# Editing an antibody Fv against a Bacteroidota/Chlorobiota cytoplasmic protein

A surface that mixes oily side chains, charges and exposed backbone poses a difficult chemical problem. Covering the nonpolar parts releases water favorably, but each polar group buried along the way needs a partner to replace the water it loses. The target here, a cytoplasmic protein from the Bacteroidota/Chlorobiota group, presented such a site, with aromatic rings, prolines, lysines, glutamates and glycines spread across helices and loops.

Target sequence: MDKQILIDLVTKRMPFGKYKGKLLCDIPEHYLVWMHGQGFPEGKLGMWLHTLYEIRLNGLEDILRELRRNY

Starting antibody Fv: VH: QVQLVQSGAEVKKPGSSVKVSCKASGGDFDGSVFSWVRQAPGQGLEYLGEVFPGLDDINYNKKFKGRVTITADKSTSTAYMELSSLRSEDTAVYYCARIIYPDGKPVLSFDYWGQGTMVTVSS VL: DVVMTQSPLSLPVTLGQPASISCRSSQSLVTRDGFNYLNWFQQRPGQSPRRLIYKATNRDSGVPDRFSGSGSGTDFTLKISRVEAEDVGVYYCMQRTYSPSTFGQGTKLEIK

Predicted starting complex, target first:
């Protein structure tokens, strides 16, 4: 997994919608599940949100928590 | 009402630069992706790159090898594309396009295009 | 870069008859979430392009229901059930699954 993608998840903020302004890593799981069923946005944002979804699906949140301390 | 108004036509010499503006009205500027696409006379569409101002995220088509610079100015709701080291084959209509994601519906998007800017590169 | 190949490149159609445009990608466009990020655009003579279909099958607002998109993976189709005079123009497919986004060559639709 590209470390820069993980850094982006803890530094970039949602640019639109219900959670606009929230760090990507802080978007609630139920919202990611809903987006997965509908299709993520096109482009890099969609790749970031899909990656976040996979991290939570596999129980790997500790990776993001560790990185967040440094950024 | 969403509108994209581009700057006017330009005639340029080889080796110079051109900067095309795309003024957006309506919708959330930060919540939009602004793409740049060109079309040479009688030819198809070619993607140059895009900016997502709310993410501070810029992506380029590597085919242009750093000749393209794409920026956004949130205070004026304007996206810019600058193409340097112009060649005759850069003669084209340059379009800006906008994808808006409405609040509360992040998987729904709307597509808008500017009127195009003719850039002519000739000696 | 992902190569998008359209067929046919020129499509003369009798008014009121169906039309079908094929688009093939050099790589599968389906993402792990099961969606294909393949768009269709129409460019009428002298106008800017306009998106007709997004995510392979979804019709944009204001697009007549005679337009439909189908396909998955590498093979995609745009269909017009009954061609009208206003449908004259060039049609492009474009993928957004991979960076950079890439267009097909275009299909020029004309009324015979």
């Amino acid at each position: 997994m590209d470390k820069q993608i993980l850094i982006d998840l803890v530094t970039k903020r949602m640019p639109f919608g219900k959670y606009k302004g929230k760090l990507l890593c802080d978007i609630p799981e139920h919202y990611l599940v809903w987006m997965h069923g509908q299709g993520f946005p096109e482009g890099k944002l969609g790749m970031w949100l899909h990656t976040l979804y996979e991290i939570r699906l596999n129980g790997l949140e500790d990776i993001l928590r560790e990185l967040r301390r440094n950024y | 009402q969403v509108q994209l108004v581009q700057s006017g036509a330009e005639v340029k010499k080889p080796g110079s630069s051109v900067k095309v503006s795309c003024k957006a009205s309506g919708g959330d500027f930060d919540g939009s992706v602004f793409s740049w696409v060109r079309q040479a006379p009688g030819q198809g569409l070619e993607y140059l790159g895009e900016v997502f101002p709310g993410l501070d995220d810029i992506n380029y088509n590597k085919k242009f090898k750093g000749r393209v610079t794409i920026t956004a100015d949130k205070s004026t709701s304007t996206a810019y594309m600058e193409l340097s080291s112009l060649r005759s084959e850069d003669t084209a209509v340059y379009y800006c396009a906008r994808i808006i994601y409405p609040d509360g519906k992040p998987v729904l998007s709307f597509d808008y295009w500017g009127q195009g800017t003719m850039v002519t590169v000739s000696s | 870069d992902v190569v998008m190949t359209q067929s046919p490149l020129s499509l003369p159609v009798t008014l009121g008859q169906p039309a079908s445009i094929s688009c093939r990608s050099s790589q599968s466009l389906v993402t792990r979430d099961g969606f294909n990020y393949l768009n269709w655009f129409q460019q009428r003579p002298g106008q800017s392009p306009r998106r007709l279909i997004y995510k392979a099958t979804n019709r944009d607002s204001g697009v007549p229901d005679r337009f439909s998109g189908s396909g998955s993976g590498t093979d995609f189709t745009l269909k017009i059930s009954r061609v009208e005079a206003e449908d004259v123009g060039v049609y492009y497919c474009m993928q957004r699954t991979y960076s950079p986004s890439t267009f097909g060559q275009g299909t020029k639709l004309e009324i015979k």

All structures and binding effects described here were computed, and none was measured. Binder residues carry the prefix H: for the heavy chain or L: for the light chain, while target residues have no prefix. Numbering runs sequentially along each chain and follows no antibody convention.

In the starting complex, CDR-H2 lay against P15, F16, L45 and W48 and reached K44. CDR-H3 extended from F16 to the helix bearing W34, and the light chain covered much of the stretch from G37 to E42. This design was the first to serve as the current lead, the best design so far, from which each trial was made and against which it was judged.

## Trial 1: L:F35Y

L:F35, in CDR-L1, rested against G37, Q38 and G39, and the edit added a hydroxyl to its ring. By the model, the variant was about as likely to bind as the current lead, so phenylalanine stayed.

Of those partners, the tyrosine kept only G39, and elsewhere H:Y101 lost contact with P41. Glycines leave the backbone open to a flat ring, and either aromatic residue may have covered it adequately.

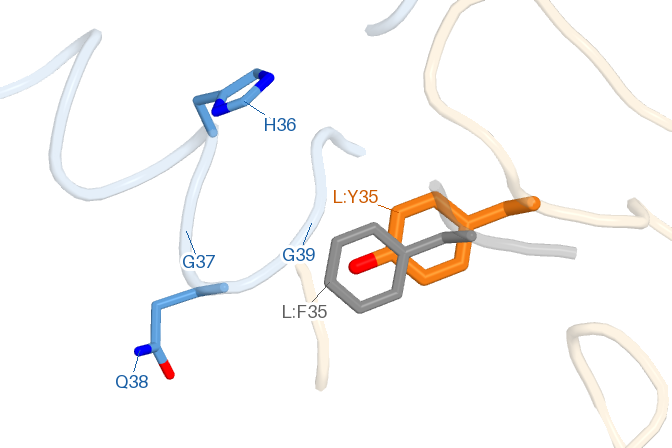
L:F35Y is shown beside H36, G37, Q38 and G39, with the old side chain in gray, the new one in orange and target residues in blue. Throughout, dashed lines are the polar contacts of just the one model drawn; the text counts only contacts that most of the models share.

## Trial 2: H:F52M

This edit put methionine in place of the CDR-H2 phenylalanine that sat against P15, F16 and L45. The model judged binding less likely, and the edit was dropped.

Methionine reached the same residues, but other contacts shifted. H:P106 traded F16 for P41, L:R32 left H50, and L:D33 no longer pressed against F40. A rigid ring may have seated the binder on this nonpolar patch better than a flexible chain could.

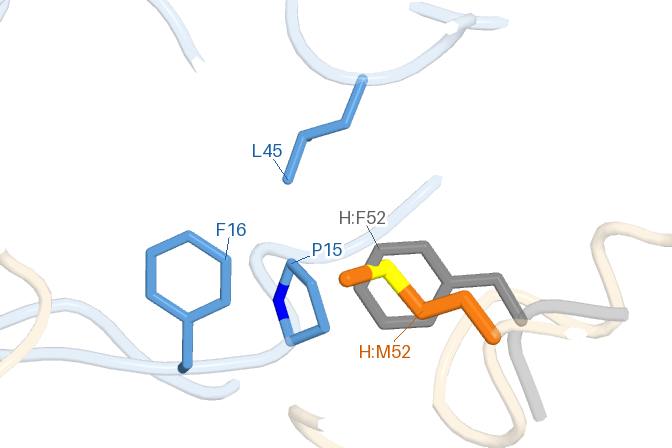
H:F52M is shown with target residues P15, F16 and L45.

## Trial 3: L:R32L and L:F35S

Two CDR-L1 residues changed together: L:R32, which leaned on H50, became leucine, and L:F35, over G37 to G39, became serine. The pair was predicted to be less likely to bind and was not kept.

Leucine still met H50, whereas serine only grazed G39, and H:Y101 lost P41. Uncovering the glycine-rich stretch was a plausible cost, but the arginine's charge disappeared too, so neither edit could be blamed alone.

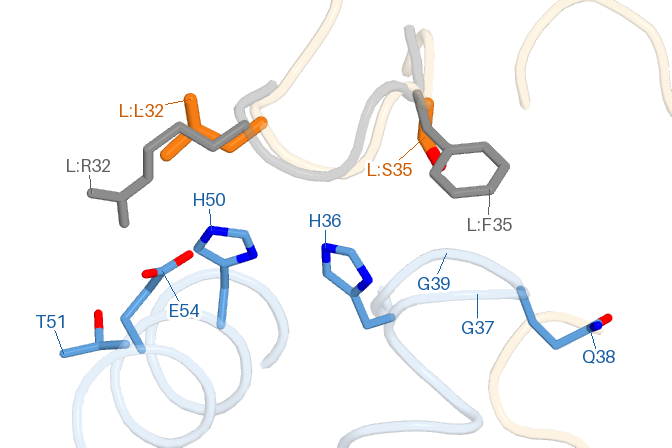
L:R32L and L:F35S appear with H36 to G39, H50, T51 and E54 of the target.

## Trial 4: H:N59K

H:N59 in CDR-H2, which formed a hydrogen bond with K44, was changed to lysine. Binding became less likely in the model, and the current lead stood.

The lysine could not be placed reliably, so its contacts were unknown. Asparagine can accept a hydrogen bond from a lysine, and the edit probably replaced that pairing with repulsion between positive charges.

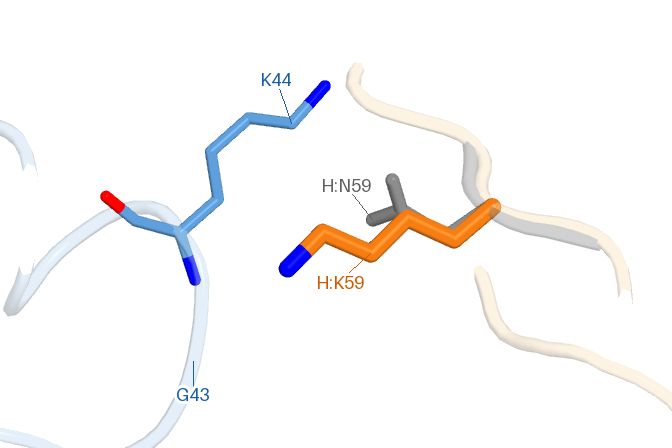
H:N59K is shown near G43 and K44, with the variant laid onto the earlier design's pose.

## Trial 5: H:V107L and L:Y37H

In CDR-H3, H:V107 touched Q38 and G39 and was lengthened to leucine. In CDR-L1, L:Y37 lay against E42 and hydrogen-bonded to the F40 backbone, and it became histidine. By the model, this variant was more likely to bind, and it became the current lead.

Leucine reached W34, M35 and P41 as well as Q38. Histidine stayed against E42 without the bond to F40. Elsewhere, L:K55 gained a hydrogen bond to the G39 backbone, and H:Y101 lost P41. Burial of more nonpolar surface by leucine could explain the gain, although the edits were never tested separately.

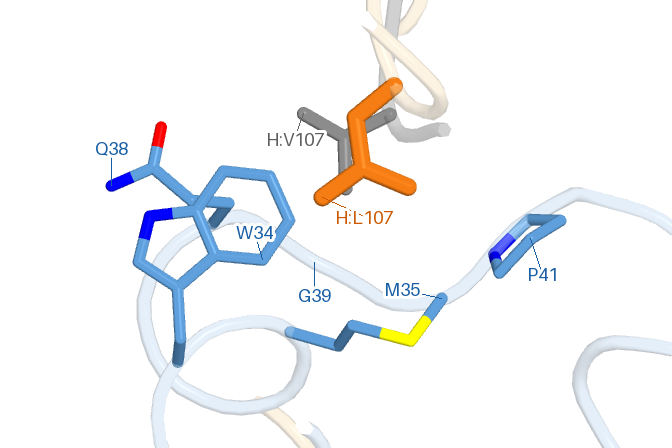
H:V107L is shown among W34, M35, Q38, G39 and P41.

## Trial 6: H:D28Q and H:D103H

Both edits removed a carboxylate. H:D28 in CDR-H1 formed a salt bridge with K20, and H:D103 in CDR-H3 was hydrogen-bonded to the G17 backbone in the current lead. The computed likelihood of binding fell, so both aspartates were retained.

Glutamine held K20 through a hydrogen bond, histidine simply rested on G17, and L:D33 lost its packing against F40. Giving up the charge pair, the backbone bond or both may have caused the decline.

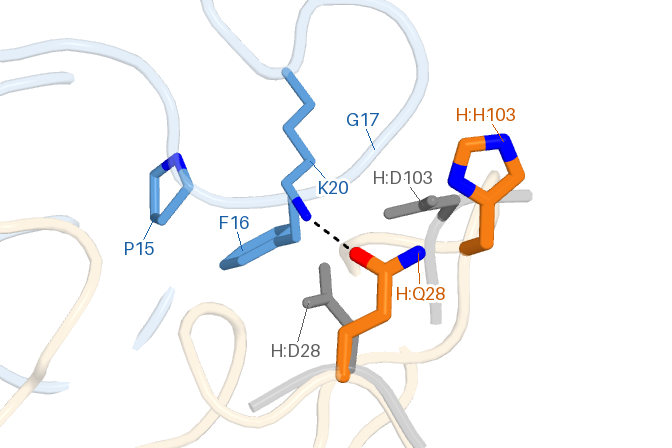
H:D103H and H:D28Q are drawn with P15, F16, G17 and K20.

## Trial 7: H:P106K

H:P106 in CDR-H3, which at this stage lay against F16 and W34, was replaced with lysine. The model found binding about equally likely, and the current lead kept its proline.

Lysine made only glancing contact with W34, but its neighbors drew closer to the target: H:Y101 met P41, H:D103 met G17, and H:L107 met F16. Gains along the loop may have offset the loss of the proline's own contacts.

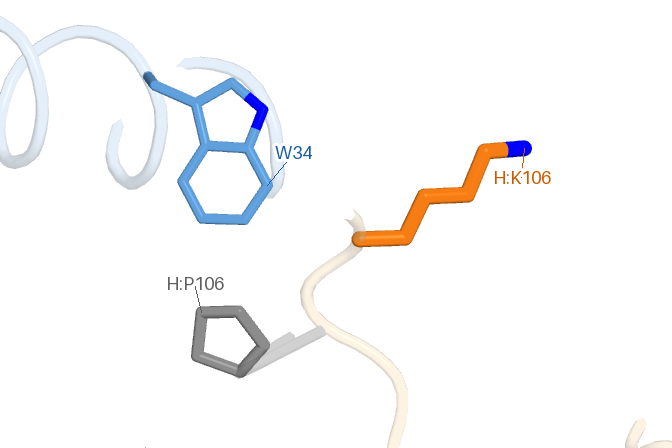
H:P106K is shown beside W34, with the old binder laid onto the new pose.

## Trial 8: H:D57F

H:D57 in CDR-H2 lay alongside K44 and formed a salt bridge with it. With phenylalanine in its place, the design was far less likely to bind, by the model, and was set aside.

No dependable position emerged for the new ring. The edit probably deprived K44 of a countercharge while crowding it with nonpolar bulk. Together with trial 4, this suggested that K44 needed acidic or hydrogen-bond-accepting partners.

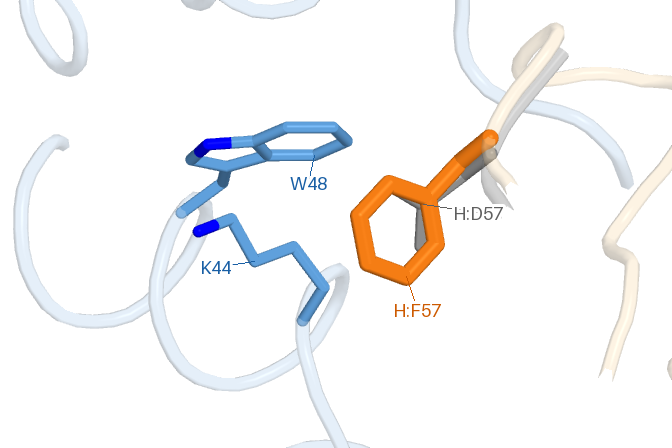
H:D57F is shown with target residues K44 and W48.

## Trial 9: H:P102E

H:P102 in CDR-H3 only brushed G17 and was exchanged for glutamate. The model rated the variant more likely to bind, and the edit was carried forward.

The glutamate itself scarcely reached F16, so its direct contacts did not explain the result. Around it, H:Y101 regained P41, and H:D103 settled against G17 and hydrogen-bonded to the K18 backbone. Meanwhile, packing was lost between H:F52 and F16, H:P106 and W34, and H:L107 and Q38. Because proline restricts the backbone, its removal may have let the loop fit better, though the added charge could also have mattered.

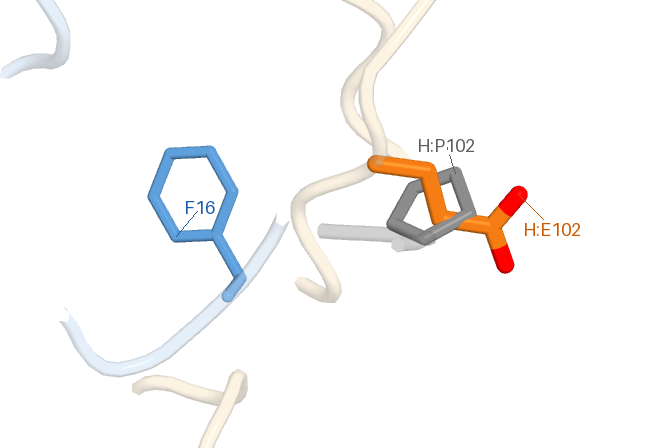
H:P102E is drawn next to target residue F16.

## Trial 10: H:P106K

The edit from trial 7 was applied to the current lead, where H:P106 now only skimmed W34 and Q38. This time binding was predicted to be more likely, and the variant took over as the current lead.

Lysine lay against Q38, H:D103 gained contact with W34, and the backbone of H:K105 formed a hydrogen bond with W34. With H:P102E present, the proline had little packing left to lose, which may explain the different result. An edit that makes no difference in one background can matter once its loop has changed.

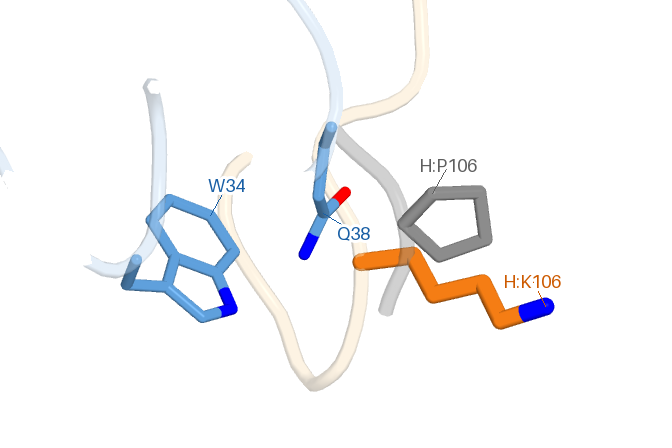
H:P106K is shown with W34 and Q38.

## Trial 11: H:G31W and L:F35N

H:G31 in CDR-H1, at the fringe of P15 and F16, became tryptophan, while L:F35, still covering G37 to G39, became asparagine. The modelled chance of binding dropped sharply, and neither edit was kept.

Neither new residue could be located with confidence. Tryptophan may have been too large for a space occupied by glycine, and asparagine lacked the broad face of phenylalanine. Either change could have been responsible.

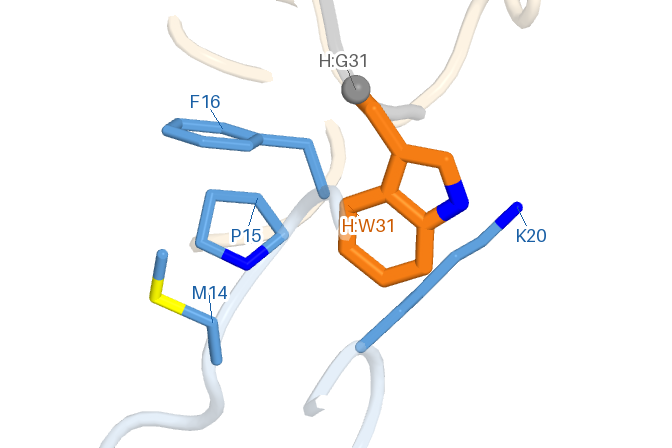
H:G31W appears with M14, P15, F16 and K20.

## Trial 12: H:G31A and H:K105G

The same glycine near P15 and F16 became alanine, and H:K105 in CDR-H3, whose backbone bonded to W34, became glycine. The likelihood of binding was essentially unchanged in the model, so the current lead remained.

Alanine stayed marginal to P15 and F16, and the new glycine kept only a faint contact with W34. H:L107 also lost W34, while the H:D56 backbone gained a hydrogen bond to K12. A methyl group seemed tolerable at H:31, although opposing effects of the edits could have cancelled.

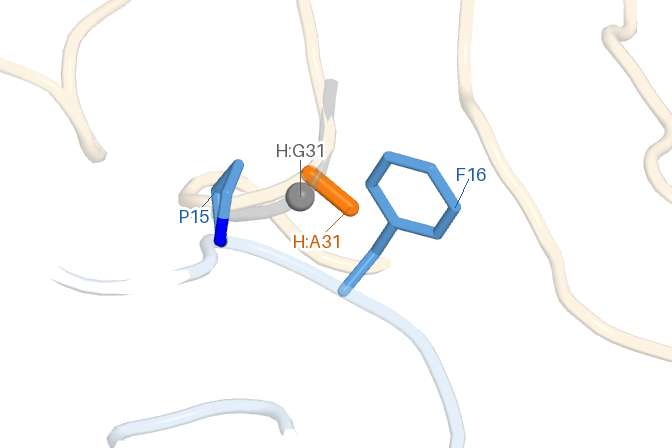
H:G31A is shown beside P15 and F16.

## Trial 13: H:D30V

H:D30 in CDR-H1, which had only slight contact with P15 and K20, was changed to valine. By the model, the variant was about as likely to bind as before, and it was not adopted.

Valine remained just as peripheral. Unlike H:D28, this aspartate had formed no salt bridge with K20, so removing its charge probably cost little.

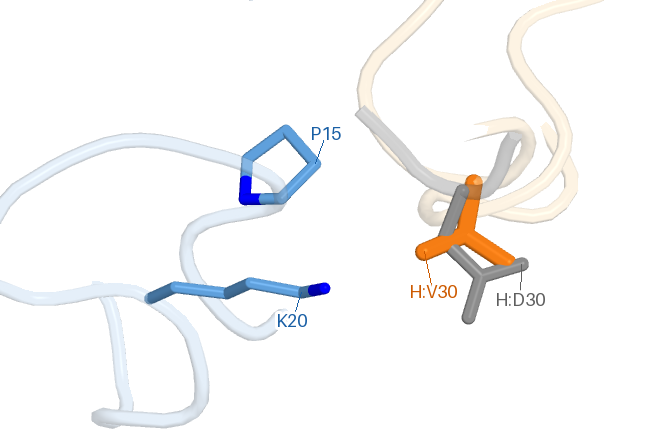
H:D30V is drawn with P15 and K20.

## Trial 14: H:L55Q

H:L55 in CDR-H2 nestled among P15, L45 and W48, with its backbone hydrogen-bonded to K12. Substituting glutamine made binding less likely according to the model, and leucine stayed.

Glutamine preserved the K12 bond and the W48 contact and added a hydrogen bond to the R13 backbone, but it lost P15 and L45. Elsewhere, L:D33 gained contact with H50. The new bond apparently did not repay the lost nonpolar packing, perhaps because an amide already bonds well with water.

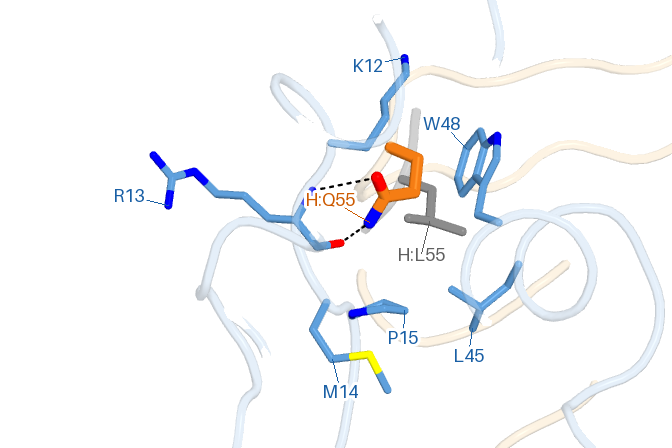
H:L55Q is shown amid K12, R13, M14, P15, L45 and W48.

## Trial 15: L:N39R

L:N39 in CDR-L1, hydrogen-bonded to E42, was replaced with arginine. The model gave the two designs similar prospects of binding, and the asparagine was retained.

Arginine formed a salt bridge with E42. Since L:R96 already paired with that glutamate, another positive charge may have added too little to outweigh the cost of shedding water.

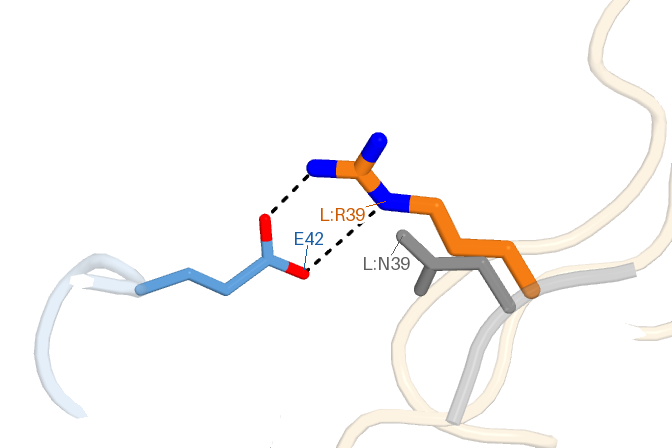
L:N39R is shown with target residue E42.

## The final design

The best design overall came from trial 10 and carried H:P102E, H:P106K, H:V107L and L:Y37H. By the model, it was far more likely to bind than the starting Fv, and its interface was predicted with confidence.

Final sequence: VH: QVQLVQSGAEVKKPGSSVKVSCKASGGDFDGSVFSWVRQAPGQGLEYLGEVFPGLDDINYNKKFKGRVTITADKSTSTAYMELSSLRSEDTAVYYCARIIYEDGKKLLSFDYWGQGTMVTVSS VL: DVVMTQSPLSLPVTLGQPASISCRSSQSLVTRDGFNHLNWFQQRPGQSPRRLIYKATNRDSGVPDRFSGSGSGTDFTLKISRVEAEDVGVYYCMQRTYSPSTFGQGTKLEIK

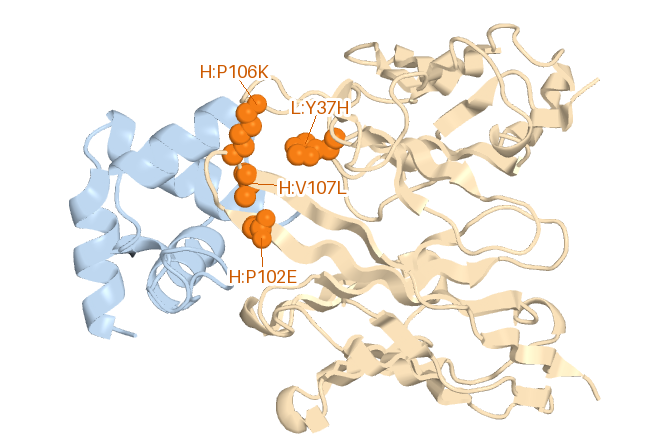
The whole final complex is shown with the target in pale blue, the binder in pale orange and the side chains that differ from the start as orange spheres.

## What this target wants from a binder

The predictions favored nonpolar side chains on the patch formed by P15, L45 and W48, with an aromatic ring at H:52 and leucine at H:55. Leucine at H:107, introduced together with histidine at L:37, covered F16, W34, M35 and P41. An aromatic residue at L:35 appeared to suit G37 to G39, though the ring was only ever removed alongside another edit.

Around these patches, the favored design matched the target's charges. H:D57 and H:N59 held K44, H:D28 paired with K20, L:R96 and L:N39 met E42, and L:R32 reached E54. In CDR-H3, the predictions favored glutamate over proline at H:102 and, in that background, lysine over proline at H:106, with H:D103 bonding to Y31 and the K18 backbone.

They argued against nonpolar bulk or positive charge facing K44, a polar replacement for H:L55 and, less certainly, a large residue at H:31. Changing the peripheral H:D30 to valine or offering E42 another positive partner brought no predicted benefit.